Student: What is the target here? Its sequence is: MDFKKAKLNPAAVFKTPQEIVSSQELSREQKLEILQQWEQDAMSMEVAEEEGMPGPQPNLVQPIRDALHALNYWPDTEHSSPSKA
The starting binder is an antibody Fv, heavy chain then light chain, each numbered straight through from its first residue: VH: EVQLQQSGAELVRPGSSVKISCKGSGYTFTRHLQNWVKQRPGQGLEWIGQILASLGLINYNGKFKGKATLTADKSSSTAYMQLSSLTSEDSAVYFCASELTSRYRLKSFWGQGTSVTVSS VL: DIVLTQSPASLTVSLGQRATISCRASESLTYKSQHDLHWYQQKPGQPPKLLIYRASNLQSGIPARFSGSGSRTDFTLTINPVEADDVATYYCQQNYEPPYTFGGGTKLEIK

Structure prediction before any mutation:
Amino acid sequence: MDFKKAKLNPAAVFKTPQEIVSSQELSREQKLEILQQWEQDAMSMEVAEEEGMPGPQPNLVQPIRDALHALNYWPDTEHSSPSKA
Amino acid sequence: EVQLQQSGAELVRPGSSVKISCKGSGYTFTRHLQNWVKQRPGQGLEWIGQILASLGLINYNGKFKGKATLTADKSSSTAYMQLSSLTSEDSAVYFCASELTSRYRLKSFWGQGTSVTVSS
Amino acid sequence: DIVLTQSPASLTVSLGQRATISCRASESLTYKSQHDLHWYQQKPGQPPKLLIYRASNLQSGIPARFSGSGSRTDFTLTINPVEADDVATYYCQQNYEPPYTFGGGTKLEIK
């Protein structure tokens, strides 16, 4: 698979965050980069839906965060993104 | 308070199977990684595998593929590990451990351990 | 598999002294600023207890006399001052790359 295309638009390449975690073609670093990009994309969609814009895609923020947790990564030491419990 | 309660000790025969349970309470079971760890007497710790019920992800240590089978029951917040084709090398204490990585800390909780003794 | 080598295997110290335990990884455990190396304490007949996560972060409820440091492949657990309650075996553990692995353990005793 083309890693640069997967990182640029994860939703066009993967149906679920689980597919990234389970991939045997991707290194750990590549999985983390794709998931972090997808989290950013999903957070942007979540804000748009809260502002009344229709979105055809289900909210993937929590599944993506669960996938990052399955890789034992916490990306937020470098910016304050609140998440409790 | 978070608690992990494991099933009781098992005395089993070679060639049989055993299923160990680990019931969690006080946390969101499906979003924690449910891990299993083996410790033989007087020896260190070996990671067996983990299950994340929210995503249906199961990851095994290759040494335990075919030996251990991990499952989870979301409705009872219980993780299970079945050990098959038992030998004396499987005699050990088995721990379950529940882990959640958050943005600012790691939460880790351990069960009391389940002793499995395989004897002829 | 990532091998974790602990040293020493056994350590005897006097009450009130400093204990230092080393863990060396066969591969780097660091991605950006996150170090996937953790320290556990285990007393006989008990499950392991998390002390330090991600090299240097003190787990809630653990006394401040425990501290951790290191990055990449070289990590250290320090207990200062050592108290009687610290008699235990200490393990480092990595969850950077499956299969996750533990160090061989360091048994701490008080003379």
């Amino acid at each position: 698979m083309d890693f640069k295309k997967a990182k640029l638009n994860p939703a066009a390449v993967f149906k679920t965050p689980q597919e990234i975690v389970s991939s045997q073609e991707l290194s750990r670093e590549q999985k983390l980069e794709i998931l972090q990009q997808w989290e950013q994309d999903a957070m942007s969609m979540e804000v748009a839906e809260e502002e009344g814009m229709p979105g055809p895609q289900p909210n993937l923020v929590q599944p993506i965060r669960d996938a990052l947790h399955a890789l034992n990564y916490w990306p937020d030491t470098e910016h304050s993104s609140p998440s409790k419990a | 308070e978070v608690q992990l309660q494991q099933s009781g000790a098992e005395l089993v025969r070679p060639g049989s199977s055993v299923k160990i349970s680990c019931k969690g309470s006080g946390y969101t079971f499906t979003r924690h990684l449910q891990n299993w760890v083996k410790q033989r007497p007087g020896q260190g710790l070996e990671w067996i595998g983990q299950i994340l019920a929210s995503l249906g992800l199961i990851n095994y240590n290759g040494k335990f593929k075919g030996k251990a089978t991990l499952t989870a029951d979301k409705s009872s917040s219980t993780a299970y590990m079945q050990l098959s084709s038992l030998t004396s090398e499987d005699s050990a204490v088995y721990f379950c451990a529940s882990e959640l990585t958050s943005r600012y800390r790691l939460k880790s909780f351990w069960g009391q351990g389940t002793s499995v003794t395989v004897s002829s | 598999d990532i091998v974790l080598t602990q040293s020493p295997a056994s350590l005897t110290v006097s009450l009130g002294q400093r204990a230092t335990i080393s863990c060396r990884a066969s591969e780097s455990l660091t991605y950006k600023s996150q170090h996937d190396l953790h320290w556990y304490q285990q007393k006989p007949g008990q499950p392991p207890k998390l002390l330090i996560y991600r090299a240097s972060n003190l787990q809630s409820g653990i006394p401040a006399r425990f501290s951790g440091s290191g990055s990449r492949t070289d990590f250290t657990l320090t207990i200062n001052p050592v108290e009687a309650d610290d008699v235990a075996t200490y393990y480092c553990q990595q969850n950077y790359e499956p299969p996750y692995t533990f160090g061989g353990g360091t048994k701490l005793e008080i003379k």

Tutor: It's a bacterial addiction module protein, possibly one domain of it. Addiction modules generally pair a toxin with its antidote. I write H: and L: for the binder's heavy and light chains, and "target" for the protein's own residues. The structures are models, and whether a swap helps, hurts or changes nothing is likewise computed, not measured.

Student: What does the site look like?

Tutor: It combines helical surface with a loop. Target Pro63, Asp66, Ala67, His69 and Ala70 face a group of heavy-chain leucines: H:Leu33, H:Leu52, H:Leu55 and H:Leu57. Target Arg28, Glu29 and Leu32 face the light chain, as does much of the loop from target Asn72 to Asp76. H:Arg31 pairs with target Asp66, and H:Arg103 with target Asp76.

Student: The first round is H:T101Q, in CDR-H3. H:Thr101 packs on target His69 and bonds to it through its backbone. What does a longer, polar side chain do?

Tutor: Predicted affinity is about unchanged, so the starting design remains the incumbent. H:Gln101 still packs on target His69 and hydrogen-bonds to it, now through its side chain. Keeping that contact probably explains the level result.

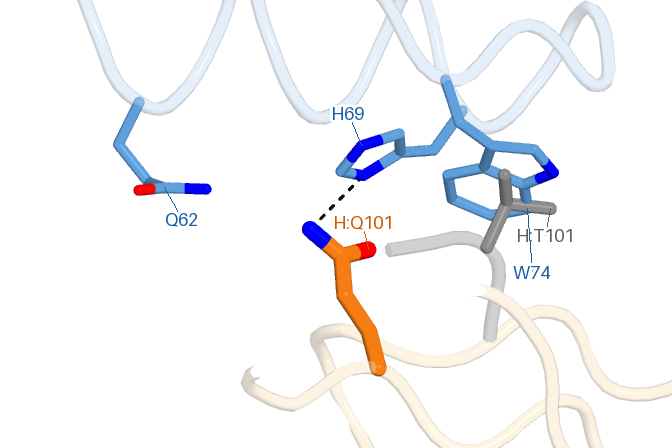
Close-up of H:T101Q near target Gln62, His69 and Trp74, with the old side chain gray, the new one orange and the target blue. Dashes in these pictures mark polar contacts in a single prediction; only those that persist from model to model count as bonds in the text.

Student: Next is L:Q34K, in CDR-L1. L:Gln34 packs on target Tyr73 and hydrogen-bonds to the backbone of target Asn72 and Trp74. Can a lysine replace that?

Tutor: It ranks about level, and the incumbent stays. L:Lys34 loses both backbone hydrogen bonds but keeps target Tyr73 and gains a salt bridge with target Asp76. One kind of polar contact seems to pay for the other.

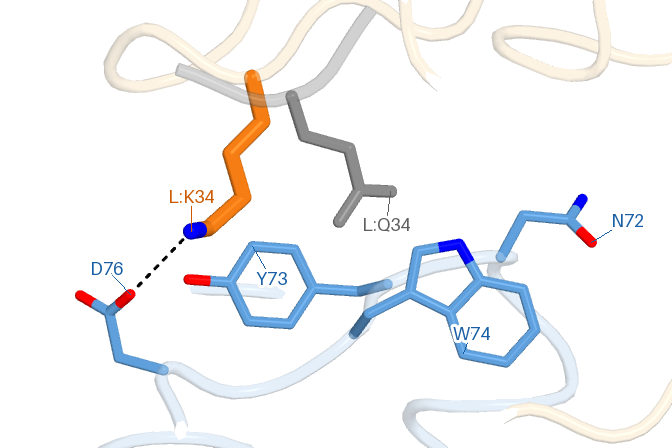
Close-up of L:Q34K with target Asn72, Tyr73, Trp74 and Asp76.

Student: Now L:D36N, also in CDR-L1. L:Asp36 has a salt bridge with target Arg28, and the swap removes its charge.

Tutor: The calculation favors it, and L:Asn36 is carried forward in a new incumbent. The salt bridge goes, but the asparagine side chain hydrogen-bonds to the backbone of target Asn72. That neutral contact may suit the loop better than the charge pair suited the helix.

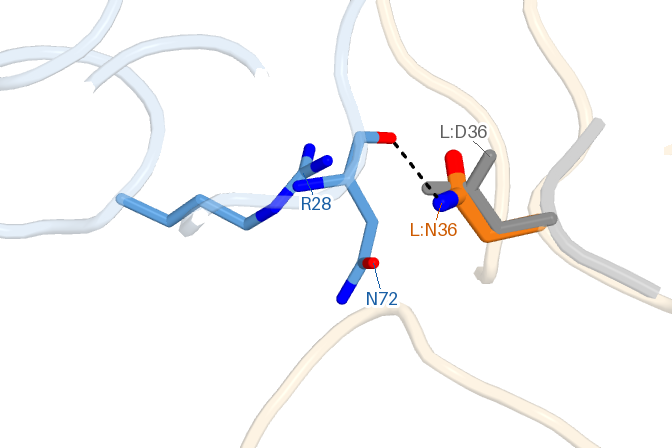
Close-up of L:D36N with target Arg28 and Asn72.

Student: H:T101Q comes up again, on this new incumbent. H:Thr101 now packs on target Trp74 as well as His69.

Tutor: The modelled interaction is neither stronger nor weaker, and the incumbent keeps H:Thr101. H:Gln101 packs on target His69 but loses the backbone hydrogen bond and the touch on target Trp74. Those losses apparently cost little.

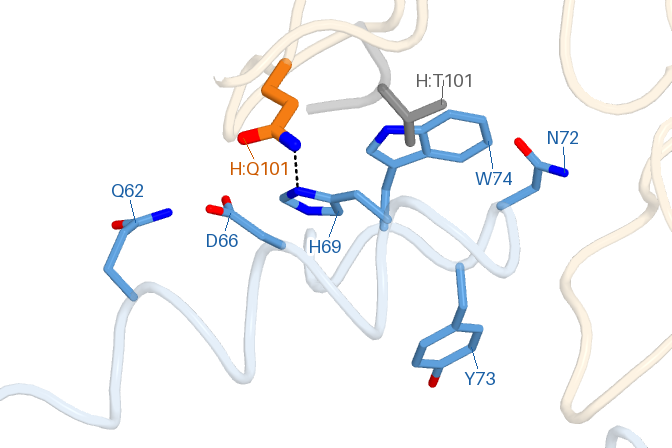
Close-up of H:T101Q on the updated design, with target Asp66, His69, Asn72 and Trp74 among the residues drawn.

Student: Then H:L52Y, in CDR-H2. H:Leu52 packs on target Asp66. Would a larger aromatic ring cover more?

Tutor: The swap is expected to hurt, so H:Leu52 stays. H:Tyr52 does reach target Ala70 as well as Asp66, but H:Leu33 loses target Ala70 and H:Leu55 loses target Pro63. The bulkier ring may be crowding its leucine neighbors.

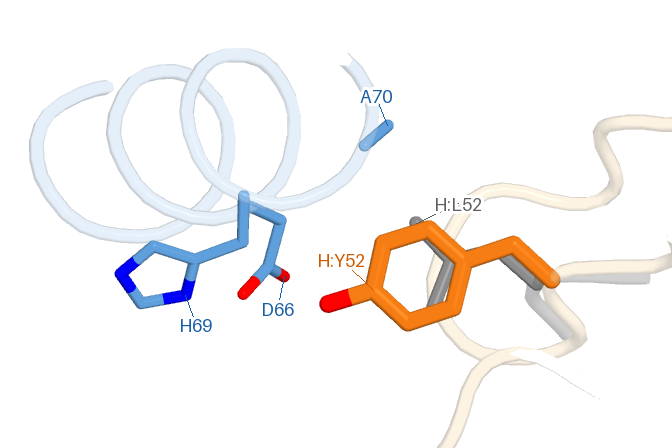
Close-up of H:L52Y with target Asp66, His69 and Ala70.

Student: The next round makes four swaps together: H:R31T, H:Y104I, L:S33H and L:Y100L. H:Arg31 pairs with target Asp66, and L:Tyr100 hydrogen-bonds to target Asn72. The other two make no steady contact.

Tutor: Predicted affinity falls sharply, and all four are dropped. H:Thr31 and L:Leu100 hold nothing steadily, so a salt bridge and a hydrogen bond both disappear. Losing those polar contacts may contribute, but the round can't say which swap does the damage.

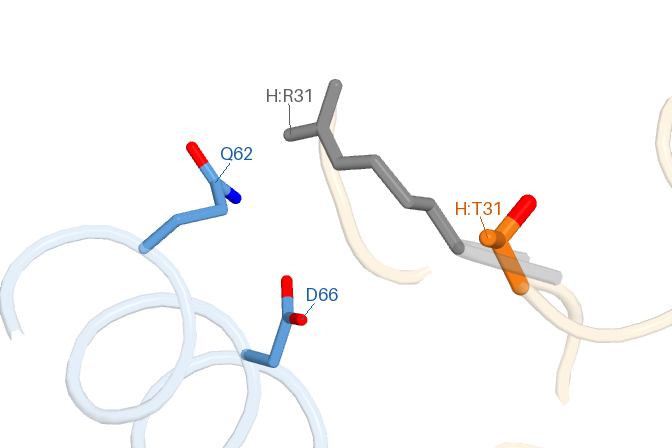
Close-up of H:R31T, one of the four swaps, with target Gln62 and Asp66.

Student: H:Q50L is a single swap in CDR-H2. H:Gln50 only grazes target Ala70. Does a greasy side chain do more there?

Tutor: It makes no real difference to the ranking, and the incumbent stands. H:Leu50 finds no steady contact of its own. With so little touching the target before or after, a level result is unsurprising.

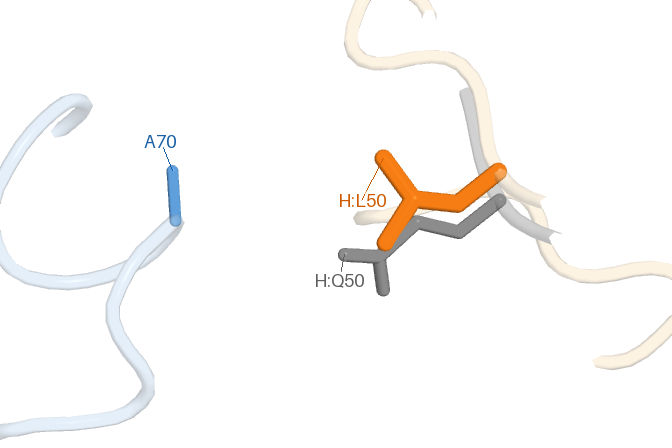
Close-up of H:Q50L with target Ala70.

Student: Here is L:S33H by itself. L:Ser33 is in CDR-L1 without a steady target contact.

Tutor: The calculation is indifferent, and the serine stays. L:His33 makes no steady contact either. This suggests that L:S33H was not, on its own, what sank the earlier group of four.

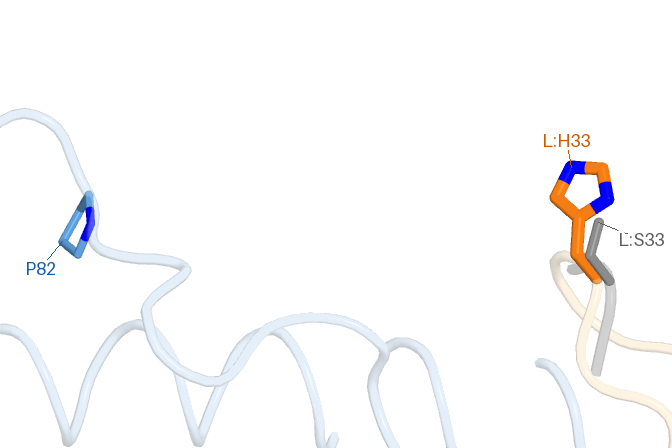
Close-up of L:S33H with target Pro82.

Student: L:R54G strips a side chain from CDR-L2. L:Arg54 packs on target Trp74.

Tutor: Predicted affinity holds steady, and the arginine is kept. L:Gly54 merely grazes target Trp74, so the arginine's packing there seems to add little.

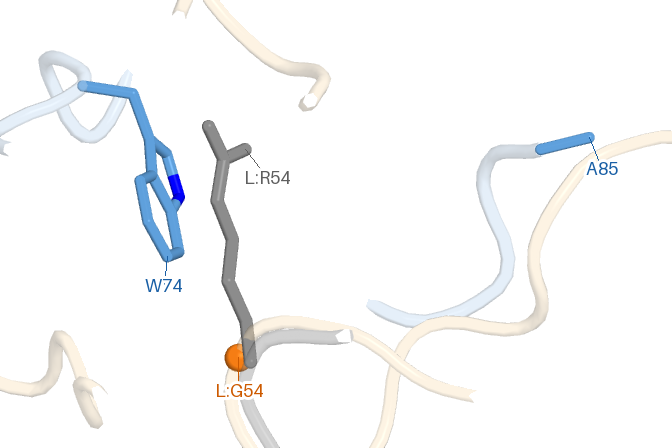
Close-up of L:R54G with target Trp74 and Ala85.

Student: L:N95S is a small change in CDR-L3. L:Asn95 packs on target Asn72 and bonds to it through its backbone. Is serine close enough?

Tutor: No, it ranks worse, and L:Asn95 stays. L:Ser95 keeps both of those contacts, so they don't explain the drop. L:Asn36 does lose its hydrogen bond to the backbone of target Asn72, which may be part of the cost.

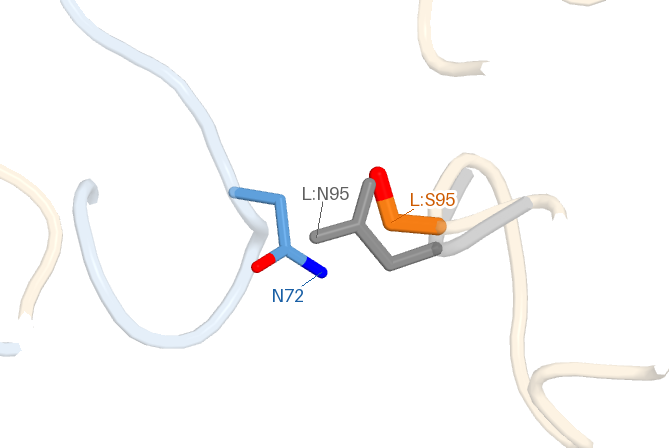
Close-up of L:N95S with target Asn72.

Student: Another group of four: H:L33H, H:L57D, H:T101N and L:N36Y. The two leucines pack on target His69, Ala70 and Val21, while H:Thr101 and L:Asn36 work around target His69 and Asn72.

Tutor: The calculation strongly disfavors the set, and none is kept. The binder shifts on the target, and H:Asp57 barely touches it. H:Asn101 and L:Tyr36 do gain hydrogen bonds, but H:Arg31, H:Leu52 and H:Ser54 all lose target Asp66. Putting polar or charged groups where leucines packed is a plausible cost, though no single swap can be blamed.

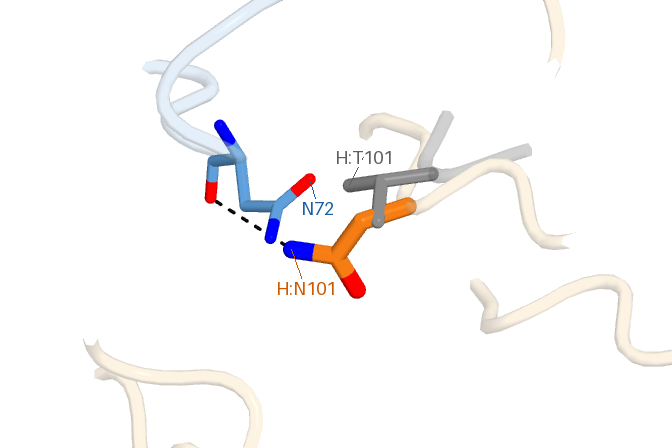
Close-up of H:T101N, one of the four swaps, with target Asn72.

Student: Next come H:R31L, L:Y31F, L:Y53I and L:S56V together. H:Arg31 holds target Asp66, and L:Tyr31 packs on target Glu29, Leu32 and Tyr73. The other two don't touch the target steadily.

Tutor: The modelled interaction gets much weaker, so the incumbent stays. L:Phe31 keeps all the packing of the tyrosine. H:Leu31 makes no steady contact, and H:Leu33 and H:Leu52 lose theirs. The missing charge pair with target Asp66 may matter, but the swaps aren't separated.

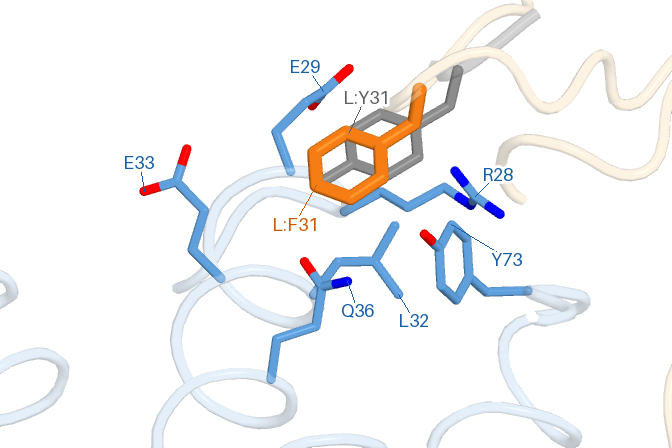
Close-up of L:Y31F, one of the four swaps, with target Glu29, Leu32, Glu33, Gln36 and Tyr73 among the residues drawn.

Student: This round has H:T101S, L:Y31L, L:N57D and L:N95R. L:Asn57 is the only one of the four without a steady contact beforehand.

Tutor: It ranks far worse, and all four are discarded. L:Leu31 keeps target Glu29 but loses Leu32 and Tyr73, perhaps because it is smaller than tyrosine and has no ring. L:Arg95 still reaches target Asn72, yet L:Asn36 loses its bond there. Again, the blame can't be divided.

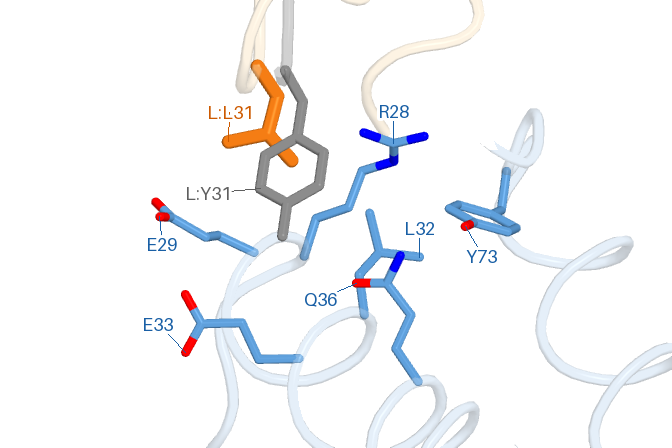
Close-up of L:Y31L, one of the four swaps, with target Glu29, Leu32 and Tyr73 among the residues drawn.

Student: Now H:R31S, H:T101Q, H:R103P and L:Q34K together. That removes two heavy-chain arginines, one paired with target Asp66 and the other packing on target Thr77.

Tutor: The combination is expected to help, and all four swaps enter the new incumbent. H:Ser31 gives up target Asp66 but bonds to target His69 through its backbone. H:Gln101 packs on target His69, Asn72 and Trp74, H:Pro103 on target Pro75 and Thr77, and L:Lys34 adds a salt bridge with target Asp76. The fuller loop contact may be what helps. H:T101Q and L:Q34K were each neutral alone on earlier designs, so the gain belongs to the set.

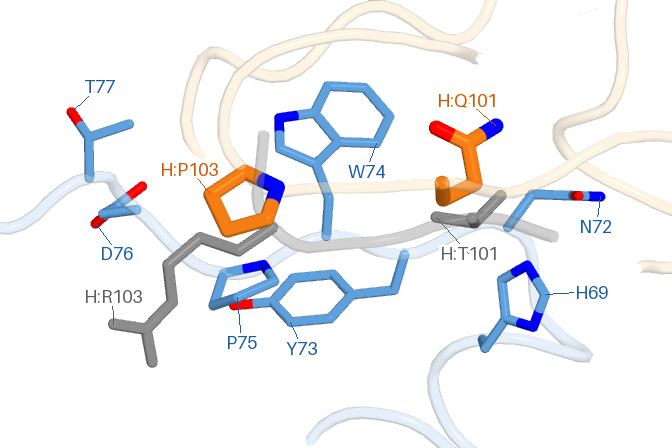
Close-up of H:T101Q and H:R103P, two of the four swaps, with target His69, Trp74, Pro75 and Thr77 among the residues drawn.

Student: On that design, H:L55F, L:Y31R, L:E97K and L:Y100L are made together. H:Leu55 packs on target Gln18, Pro63, Asp66 and Ala67. L:Tyr31 now also hydrogen-bonds to target Glu33 and Gln36.

Tutor: Predicted affinity drops steeply, and the incumbent is unchanged. The model can't place this variant reliably, so its new contacts can't be read. L:Lys97 might put a positive charge near target Arg28, but that is only one possible cost among four swaps.

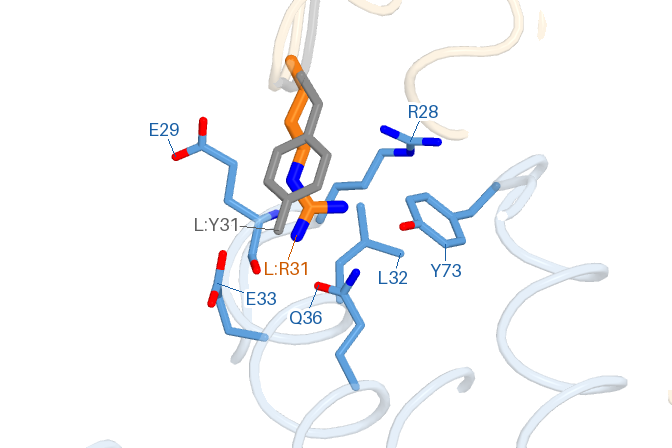
Close-up of L:Y31R, one of the four swaps, with target Glu29, Leu32, Glu33 and Tyr73 among the residues drawn.

Student: What about H:L33N, H:S54R, H:L55S and L:E97Q? H:Ser54 hydrogen-bonds to target Asp66, and an arginine could pair with it.

Tutor: It does pair, yet the group is heavily disfavored and goes no further. H:Arg54 forms the salt bridge, but H:Asn33 and H:Ser55 barely touch the target, and the binder shifts. Lost greasy packing probably outweighs the new charge pair, though the round doesn't isolate it.

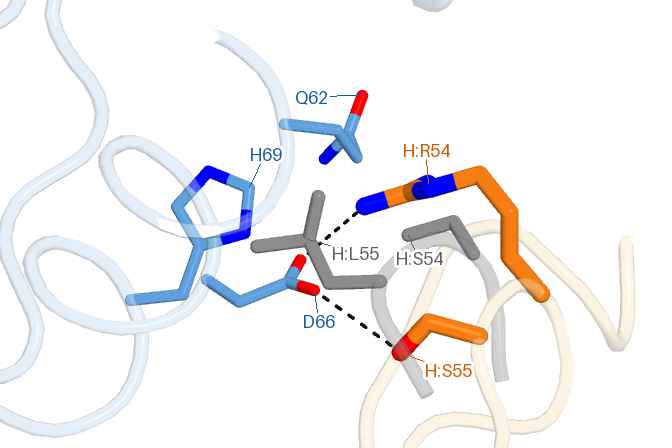
Close-up of H:S54R and H:L55S, two of the four swaps, with target Gln62, Asp66 and His69.

Student: And L:H35T, in CDR-L1, where L:His35 just grazes target Trp74?

Tutor: It ranks level, so L:His35 stays. L:Thr35 grazes target Trp74 in the same way, which fits a position that contributes little.

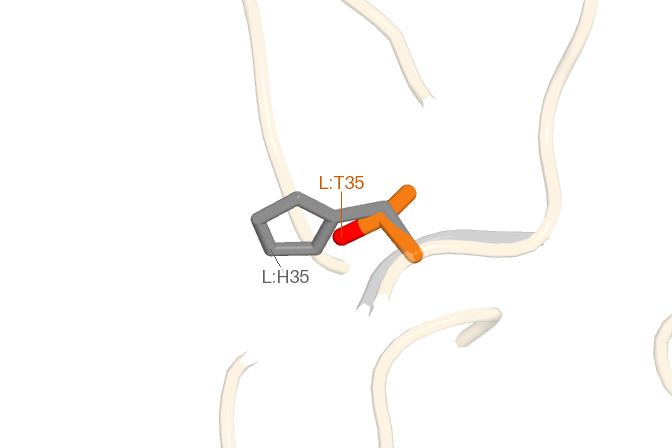
Close-up of L:H35T, with no target residue near enough to be drawn.

Student: So which design finishes best?

Tutor: The incumbent carrying L:D36N, H:R31S, H:T101Q, H:R103P and L:Q34K. It is predicted to bind far better than the start, though real binding remains unknown. Its sequence is: VH: EVQLQQSGAELVRPGSSVKISCKGSGYTFTSHLQNWVKQRPGQGLEWIGQILASLGLINYNGKFKGKATLTADKSSSTAYMQLSSLTSEDSAVYFCASELQSPYRLKSFWGQGTSVTVSS VL: DIVLTQSPASLTVSLGQRATISCRASESLTYKSKHNLHWYQQKPGQPPKLLIYRASNLQSGIPARFSGSGSRTDFTLTINPVEADDVATYYCQQNYEPPYTFGGGTKLEIK

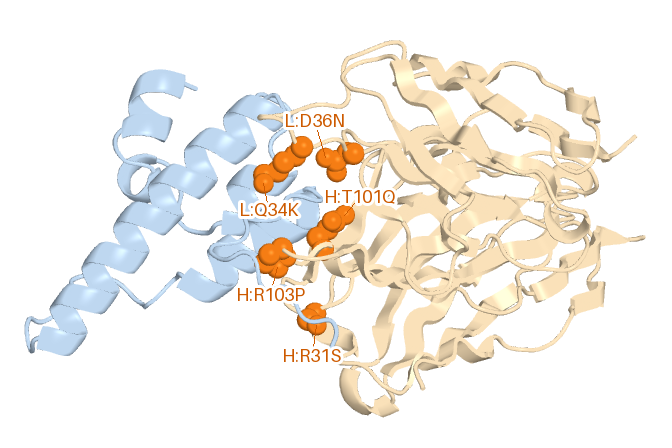
The whole final complex, with the target pale blue, the binder pale orange and the side chains changed from the start as orange spheres.

Student: What does this target want from a binder?

Tutor: The predictions favor a greasy heavy-chain patch against target Pro63, Asp66, Ala67, His69 and Ala70. H:Leu52 is the best supported, since tyrosine alone hurts there. H:Leu33, H:Leu55 and H:Leu57 look worth keeping, but their replacements were tested only in groups.

On the light chain, they favor neutral asparagine over aspartate at L:36, and asparagine over serine at L:95, both beside target Asn72. Keeping tyrosine at L:31 and L:100 is prudent, though their replacements also came only in failing groups.

Around the target's loop, H:101 accepts threonine or glutamine and L:34 accepts glutamine or lysine, the lysine being able to pair with target Asp76. Serine at H:31 and proline at H:103 are favored only as part of their winning set. H:50, L:33, L:35 and L:54 tolerate the single swaps tried. The main things to avoid are extra bulk at H:52 and polar or charged side chains in the leucine patch, the second with the doubt that grouped swaps leave.